Designing a minibinder against flagellar protein FlgN

The target is flagellar protein FlgN from Candidatus Brocadiales, possibly one domain of it.

Target sequence: MENLNTANREEMLSYLTRKQEYYGRILKLTEQQDEAILSNNTEKLNLITTEKENCIQEIKRLDKLNIRAYEELSTNNNRLKQDKQLYPLLNQLQSTITKIQNYDLNSISKLDSSVRNTKGRLNGLNKRMRAQKSMRHQKFLSPRFVDVLH

Starting binder sequence: MSEDIFKFVFGLQYFDAIKSQKKFIEKNIKKLKKEIKKVNDDPELKKELKKQLEEEAKDDEKAEKFVEELFKKV

This is the structural model for those sequences.
Amino acid sequence: MENLNTANREEMLSYLTRKQEYYGRILKLTEQQDEAILSNNTEKLNLITTEKENCIQEIKRLDKLNIRAYEELSTNNNRLKQDKQLYPLLNQLQSTITKIQNYDLNSISKLDSSVRNTKGRLNGLNKRMRAQKSMRHQKFLSPRFVDVLH
Amino acid sequence: MSEDIFKFVFGLQYFDAIKSQKKFIEKNIKKLKKEIKKVNDDPELKKELKKQLEEEAKDDEKAEKFVEELFKKV
């Protein structure tokens, strides 16, 4: 019993450490995402989003390969709070994931606002420019004013 | 710490949120490029669109950079 718990602990440490490596990479990519949006670098944005998806797939693979550690972590909260290696690592994971979420929300909000604003501006400009062209044509094609001069 | 830490680490909702965000970002980048392409063949529309976006971005350094980059090479 106690020896199995020790082996599970080592598996949990390895699993969480590998997980943190991928979340760390996602965080770094997410920070670059904000800069790529600001520079309208769509090629870089596509590369970033593709690499984030790859990291997510690797995390899913880790979860499947480590299902026993996953289940143990889900059920042993009180022991985990006392563990001087596991608990700081769990806190680090939470901090990393929270930072990723905050950056993503900000980036998504900025991009959505930019799309709506640009579309609205373009629609308004199209209406104004067409009205201006129509008025110039009507000015040349209004012979009734000439008829009145007679 | 709290049960919320385990929910974050093991929550499948987070994986789905990241995937949805990726699709949303890709879609909106494509939409934005399409809107800018509408004015590439009309220099007067392009000039006026840029002017209006620059005026809206005034006093916001990040927004000013975004507008500047939007009208460089696409």

Every structure and binding outcome described here is a computed prediction, and none has been measured.

Trial 1. The starting design, our first reference, has no reliably predicted placement on the target, so its contacts are unknown. What does S2V/N28L/K31H/L49V do for the binder?

Result: The set is predicted to be neutral and is dropped. The binder still cannot be placed, leaving no contacts to interpret.

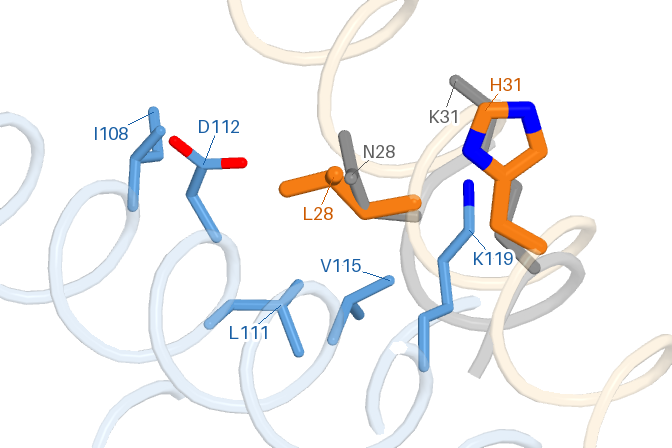
N28L and K31H, with old side chains in gray, new ones in orange, and target residues including L111, V115 and K119 in blue. These views use one predicted model apiece and draw its polar contacts as dashes; a bond that most other predictions lack is treated as absent in the text.

Trial 2. From the same start, how does F8M/K22D/K33Q/L49F fare?

Result: It ranks higher and becomes the reference, now with a defined pose. Binder M8 lies against target Q94 and I97, and binder Q33 against target N40. Binder D22 forms a salt bridge with target K52 and a hydrogen bond with target Q33, despite the nearby negative charge of target D104. Binder F49 covers target R121, L122 and L125, a plausible seat for an aromatic ring, though no single mutation can take the credit.

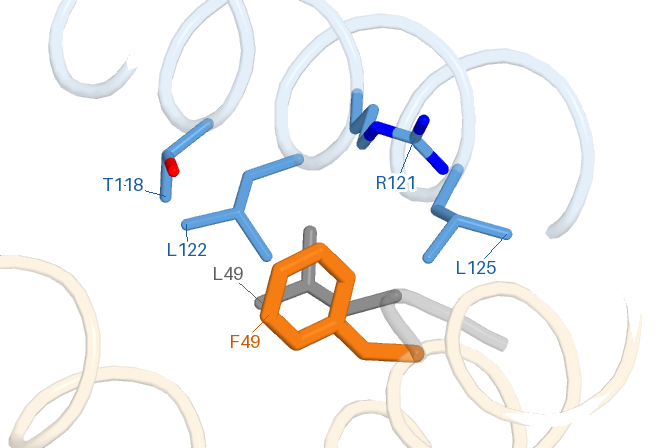
L49F beside target T118, R121, L122 and L125.

Trial 3. In binder helix 2, Y14 touches target I97 and Q101, and K19 touches target I56 near the like-charged K60. In helix 4, E69 meets target S39. What follows from Y14M/K19R/E69A?

Result: The calculation favors the trio, which is kept. M14 adds target I100, R19 adds a salt bridge to target E53, and A69 still meets S39. A flexible nonpolar chain and a longer-reaching positive charge may both contribute.

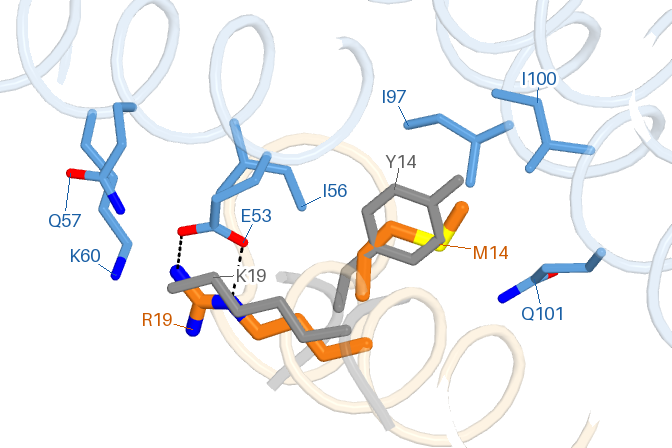
Y14M and K19R with target E53, I56, I97, I100 and Q101.

Trial 4. Binder N28 rests on target L111, L45 on target L125 and M129, and V67 on target F145, while binder E56 pairs with target R121. What happens with N28Y/L45W/E56L/V67Y?

Result: The variant ranks far lower and is discarded. Its position on the target becomes uncertain. Three bulky rings and the removal of a salt bridge are possible causes that cannot be separated here.

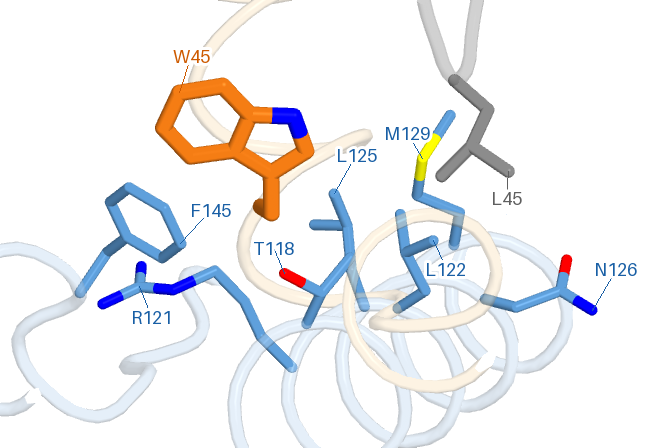
L45W, overlaid on the reference pose, near target L122, L125 and M129.

Trial 5. Binder K31, in helix 2, only grazes target V115. Does reversing its charge with K31E matter?

Result: The ranking hardly moves, and K31 stays. E31 settles against V115 and forms a salt bridge with target K119. Perhaps that pairing only repays the cost of taking the charges out of water.

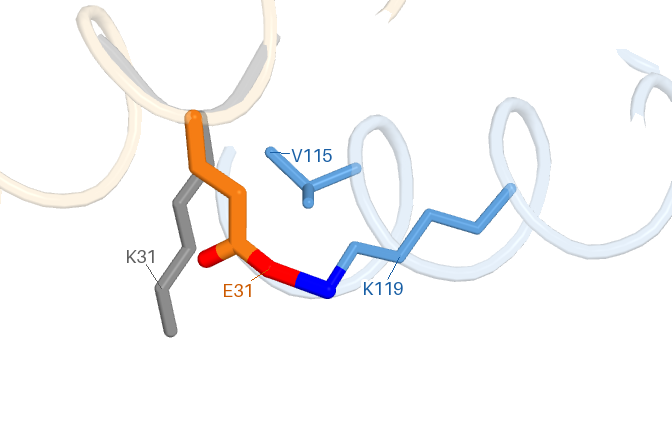
K31E with target V115 and K119.

Trial 6. In binder helix 1, E3 brushes target N77, F6 sits among target L73, N77, L80 and L90, and M8 meets target Q94 and I97. In helix 2, F15 covers target I56, I59 and K60. What about E3F/F6W/M8F/F15Q?

Result: This design is predicted to bind more weakly and is set aside. F3 makes little contact and F8 finds no new partner, while W6 loses target L73 and Q15 loses target I59. Poorer coverage of these nonpolar patches is a likely reason.

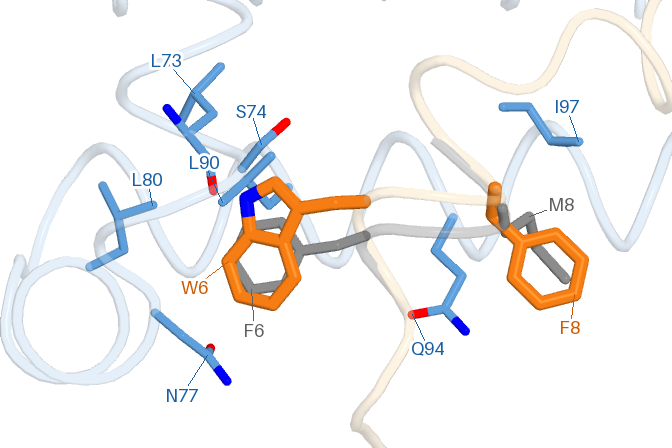
F6W and M8F with target L73, L80, L90, Q94 and I97.

Trial 7. Binder L45, in helix 3, leans on target L125 and M129. What does a charged side chain, L45K, do there?

Result: The mutation is predicted to be beneficial and joins the reference. K45 retains only M129, but contacts shift elsewhere: binder I25, for example, gains target L45, while binder N28 and I29 lose target L111. The local contacts do not explain the benefit, which may come from the binder resettling.

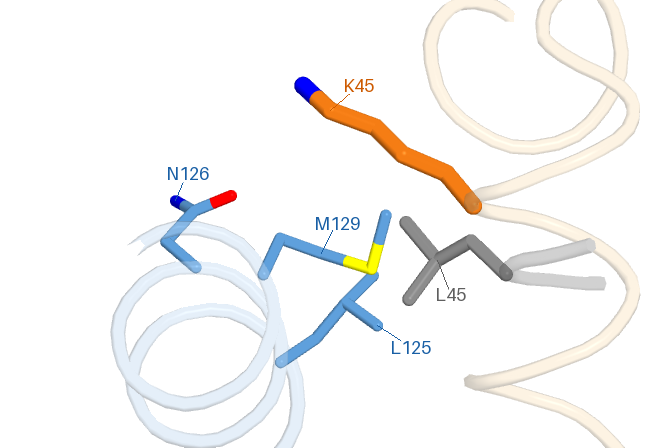
L45K near target L125, N126 and M129.

Trial 8. Binder K73, in the terminal loop, touches target N40. What if K73G removes the side chain?

Result: No real change is predicted, so K73 remains. G73 has no lasting contact, but binder A69 picks up N40 and binder Q33 hydrogen-bonds to target T42, which may compensate.

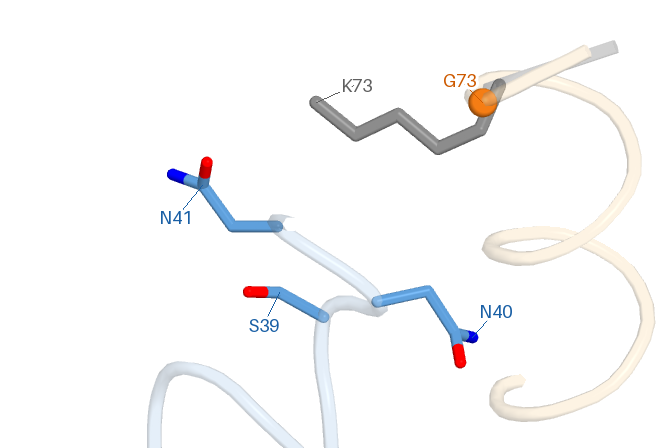
K73G beside target S39, N40 and N41.

Trial 9. Binder L12 has no consistent partner, and I18 skims several, including target I56 and I100. Binder F49 covers target R121, L122 and L125, and binder A69 meets target S39. Where does L12V/I18L/F49Y/A69E rank?

Result: It ranks lower and is not kept. The new residues make nearly the same contacts as the old ones, so these offer no clear explanation.

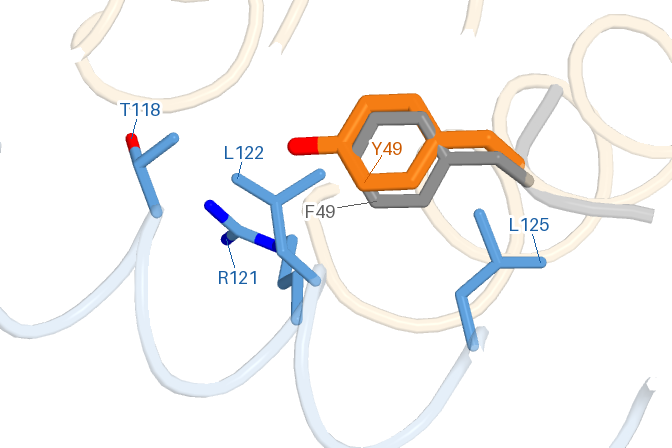
F49Y among target T118, R121, L122 and L125.

Trial 10. Binder I29, in helix 2, lies against target I37. Does moving its branch point with I29L make a difference?

Result: The swap is predicted to be neutral, and the reference stands. L29 lightly brushes target I37, N40, L45 and L111, apparently an even trade for a firmer contact.

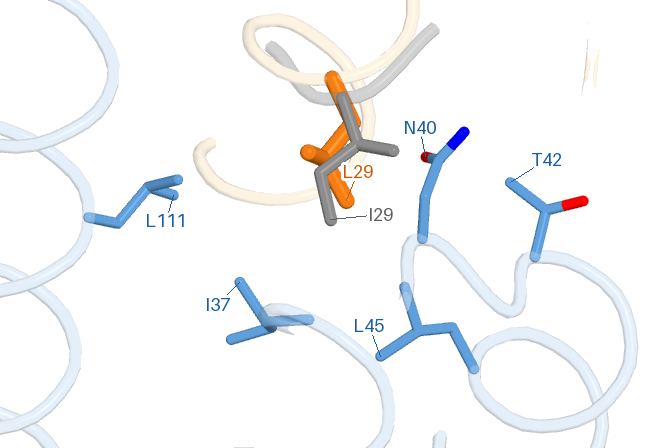
I29L with target I37, N40, L45 and L111.

Trial 11. Binder I5 touches target L90 and Q94, and binder R19 pairs with target E53. Binder Q21 meets target D104 and I108, while binder K31 sits near the like-charged target K119. What comes of I5W/R19N/Q21Y/K31D?

Result: Strongly disfavored by the calculation, the set is dropped. The binder adopts another pose, with W5 disengaged, N19 at target K19 and Y70, Y21 around target I100, and D31 on target I108. Losing the E53 salt bridge may be part of what unseats it.

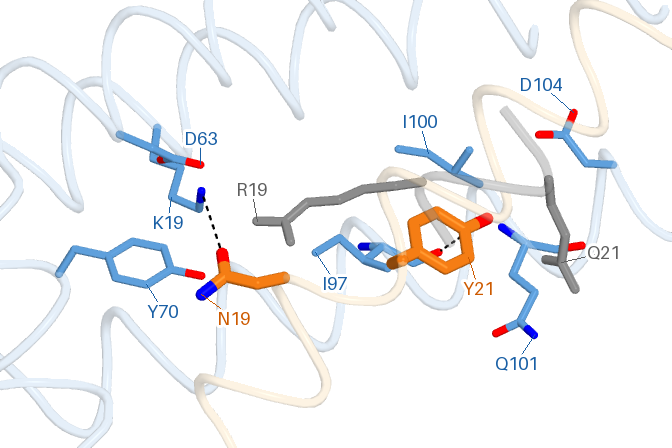
Q21Y and R19N, with the reference binder overlaid on the variant's pose, near target K19, Y70, I100 and Q101.

Trial 12. Binder E56, in helix 3, forms a salt bridge with target R121. What does shortening it with E56D do?

Result: The two designs rank about equally, and E56 stays. D56 makes the same bridge, suggesting that either length of acid serves here.

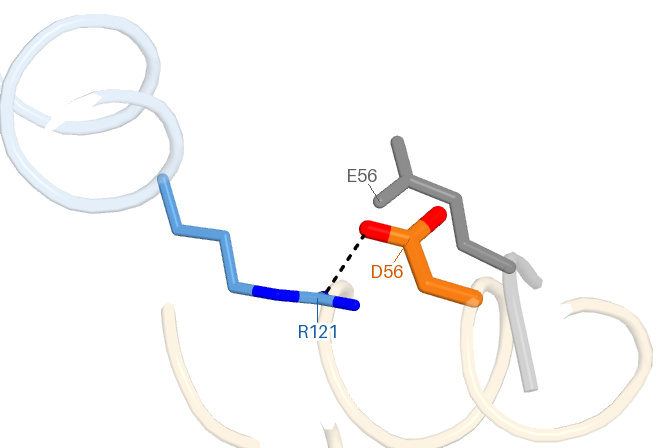
E56D with target R121.

Trial 13. Binder F15 nestles among target Y23, I56, I59 and K60, binder I18 makes only glancing contacts, and binder F66 touches target L111 and S114. How does F15Y/I18M/F66L compare?

Result: It is expected to reduce affinity sharply and is rejected. Y15 gives up target Y23 and hydrogen-bonds to target D63, M18 reaches target Y23, I56 and I100, and L66 turns to target L38. Binder M14 loses target I100. The new residues at 15 and 18 may compete for space, at a cost the hydrogen bond does not cover.

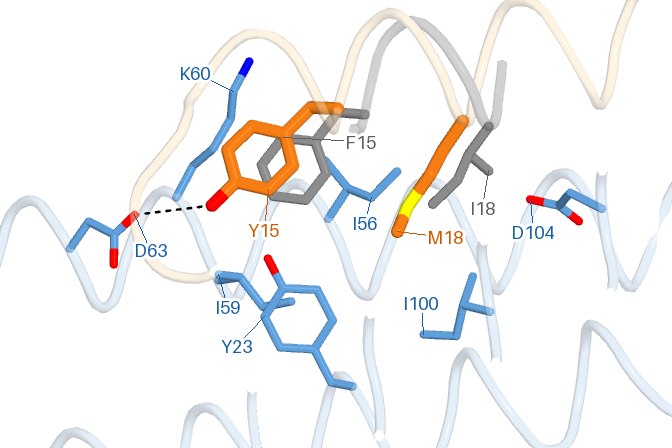
F15Y and I18M with target Y23, I56, I59, D63 and I100.

Trial 14. Binder F15 and F66 start from those same contacts, I29 touches target I37, and binder Q52, in helix 3, hydrogen-bonds to target R128. What should we expect from F15L/I29L/Q52E/F66L?

Result: The variant is predicted to bind more tightly and becomes the reference. E52 forms salt bridges with target R121 and R128. L15 keeps its predecessor's partners, while binder I18 closes onto target I56 and I100 and binder D16 pairs with target K60. L29 makes light contacts, and L66 again meets target L38. Since I29L was neutral alone and F66L also appeared in a disfavored set, Q52E and F15L are the likelier contributors, though neither is isolated.

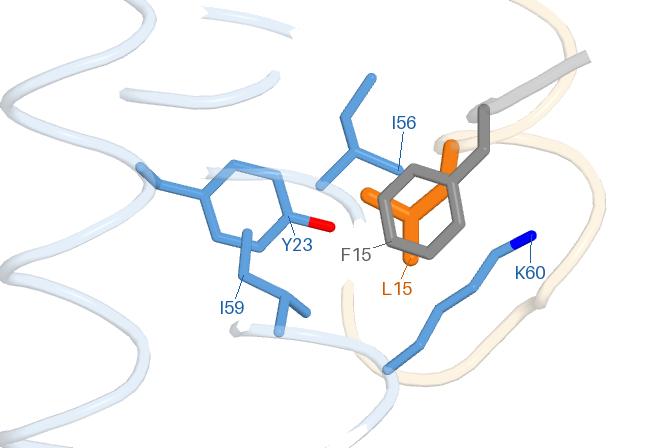
F15L among target Y23, I56, I59 and K60.

Trial 15. Binder E52 now pairs with target R121 and R128. How does a nonpolar replacement, E52I, fare?

Result: It is predicted to be deleterious, so E52 is retained. I52 lies against both arginines and target L125, but the bridges are gone. Despite new contacts elsewhere, this site appears to prefer a complementary charge.

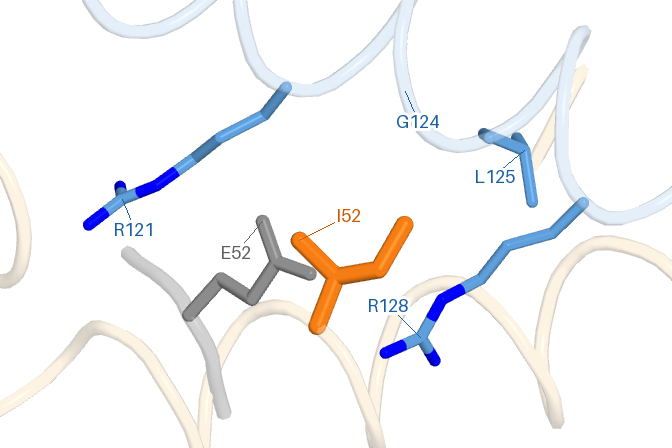
E52I beside target R121, L125 and R128.

Trial 16. Binder F10 is surrounded by target Y15, L16, Y70, L73 and L90, and binder M8 meets target Q94 and I97. Binder F24 touches target I108, and binder K62 pairs with target D34. What is the effect of M8E/F10M/F24Y/K62R?

Result: The design ranks much lower and is abandoned. The binder sits differently, with E8 on target K81, M10 and Y24 making only faint contact, and R62 disengaged. Removing the F10 ring from its hydrophobic cluster is one plausible cause.

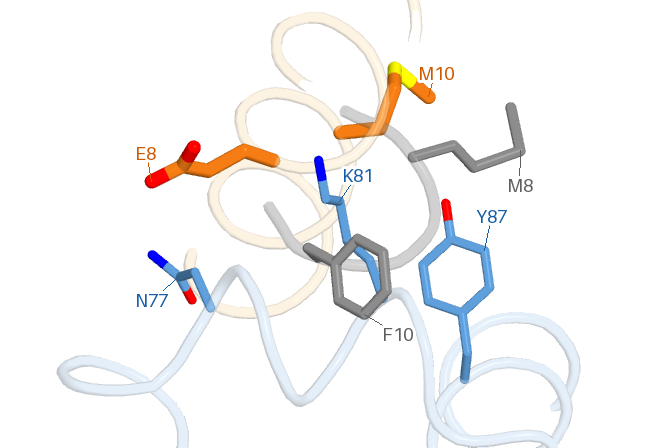
F10M and M8E, with the reference binder overlaid on the variant's pose, near target N77, K81 and Y87.

Trial 17. Binder E26, in helix 2, touches target L45 and hydrogen-bonds to target T49. What does E26I bring?

Result: It is expected to enhance affinity and is carried forward. I26 fits against target L45, N46 and T49. This uncharged patch seems to suit a nonpolar side chain, even though the hydrogen bond is lost, as is that between binder D22 and target Q33. The same substitution had the opposite effect at position 52, where the acid faces arginines.

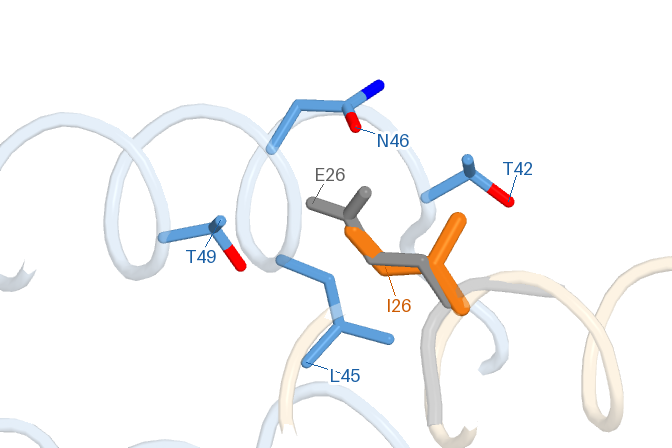
E26I with target T42, L45, N46 and T49.

Trial 18. Binder S2 grazes target K81, and binder M14 meets target I97 and Q101. Binder Q21 touches target D104, L105 and I108, and binder I26 holds the patch just described. Where does S2W/M14L/Q21V/I26T lead?

Result: It is predicted to bind far more weakly, and the reference stands. W2 spreads over target N77, L80, K81, Y87 and L90, and L14 adds target Y23. However, V21 loses target L105, T26 disengages, binder F6 loses target L80, and binder F10 loses its backbone hydrogen bond to target Y70. The tryptophan may displace helix 1, and threonine may be too small for its site.

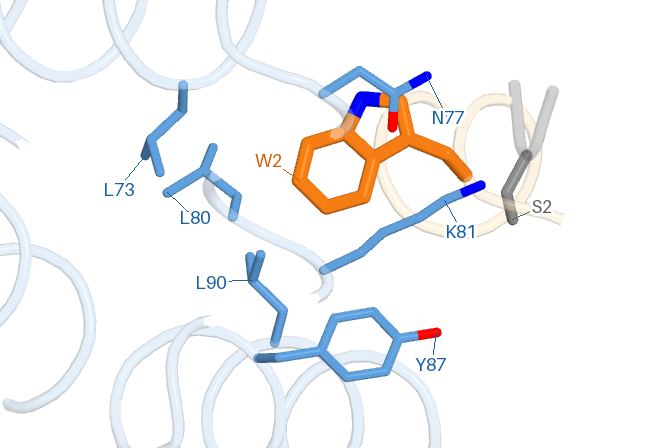
S2W near target N77, L80, K81, Y87 and L90.

The best design overall comes from trial 17 and ranks far higher than the start, with a confidently predicted interface. It carries F8M/Y14M/F15L/K19R/K22D/E26I/I29L/K33Q/L45K/L49F/Q52E/F66L/E69A.

Final binder sequence: MSEDIFKMVFGLQMLDAIRSQDKFIIKNLKKLQKEIKKVNDDPEKKKEFKKELEEEAKDDEKAEKLVEALFKKV

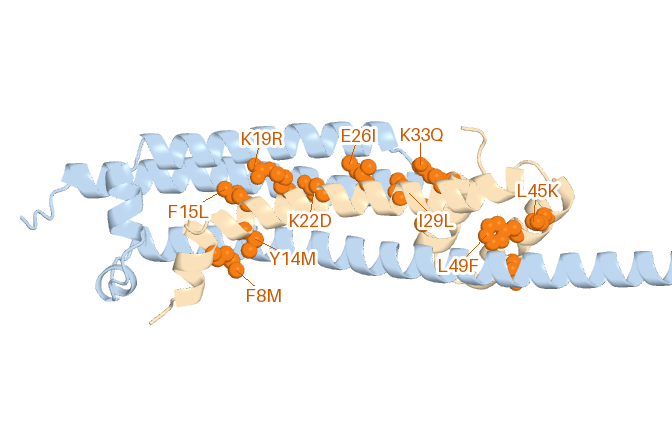
The final complex, with the target in pale blue, the binder in pale orange, and side chains that differ from the start as orange spheres.

What, then, does FlgN want from a binder? The predictions favor nonpolar side chains along an extended interface. In binder helix 1, F6 and F10 occupy the patch around target L73 and L90. In helix 2, M14, L15 and I18 cover target I56, I59, I97 and I100, while binder I25 and I26 meet target L45. In helix 3, F49 lies on target L122 and L125.

Around these, the favored designs match charges: binder R19 to target E53, D22 to target K52, E52 to target R121 and R128, an acid at 56 to target R121, and K62 and K65 to target D34 and E35. Single mutations support lysine over leucine at binder position 45, isoleucine over glutamate at 26, and glutamate over isoleucine at 52. Most other preferences rest on grouped mutations or modelled contacts.

The calculation disfavors sets that put polar groups at binder position 15, remove the ring at 10, strip the charge from 19 or 56, or introduce tryptophan in or beside helix 1. An added contact or salt bridge is not enough by itself, so judge each side chain by the patch it faces and by the contacts its neighbors stand to lose.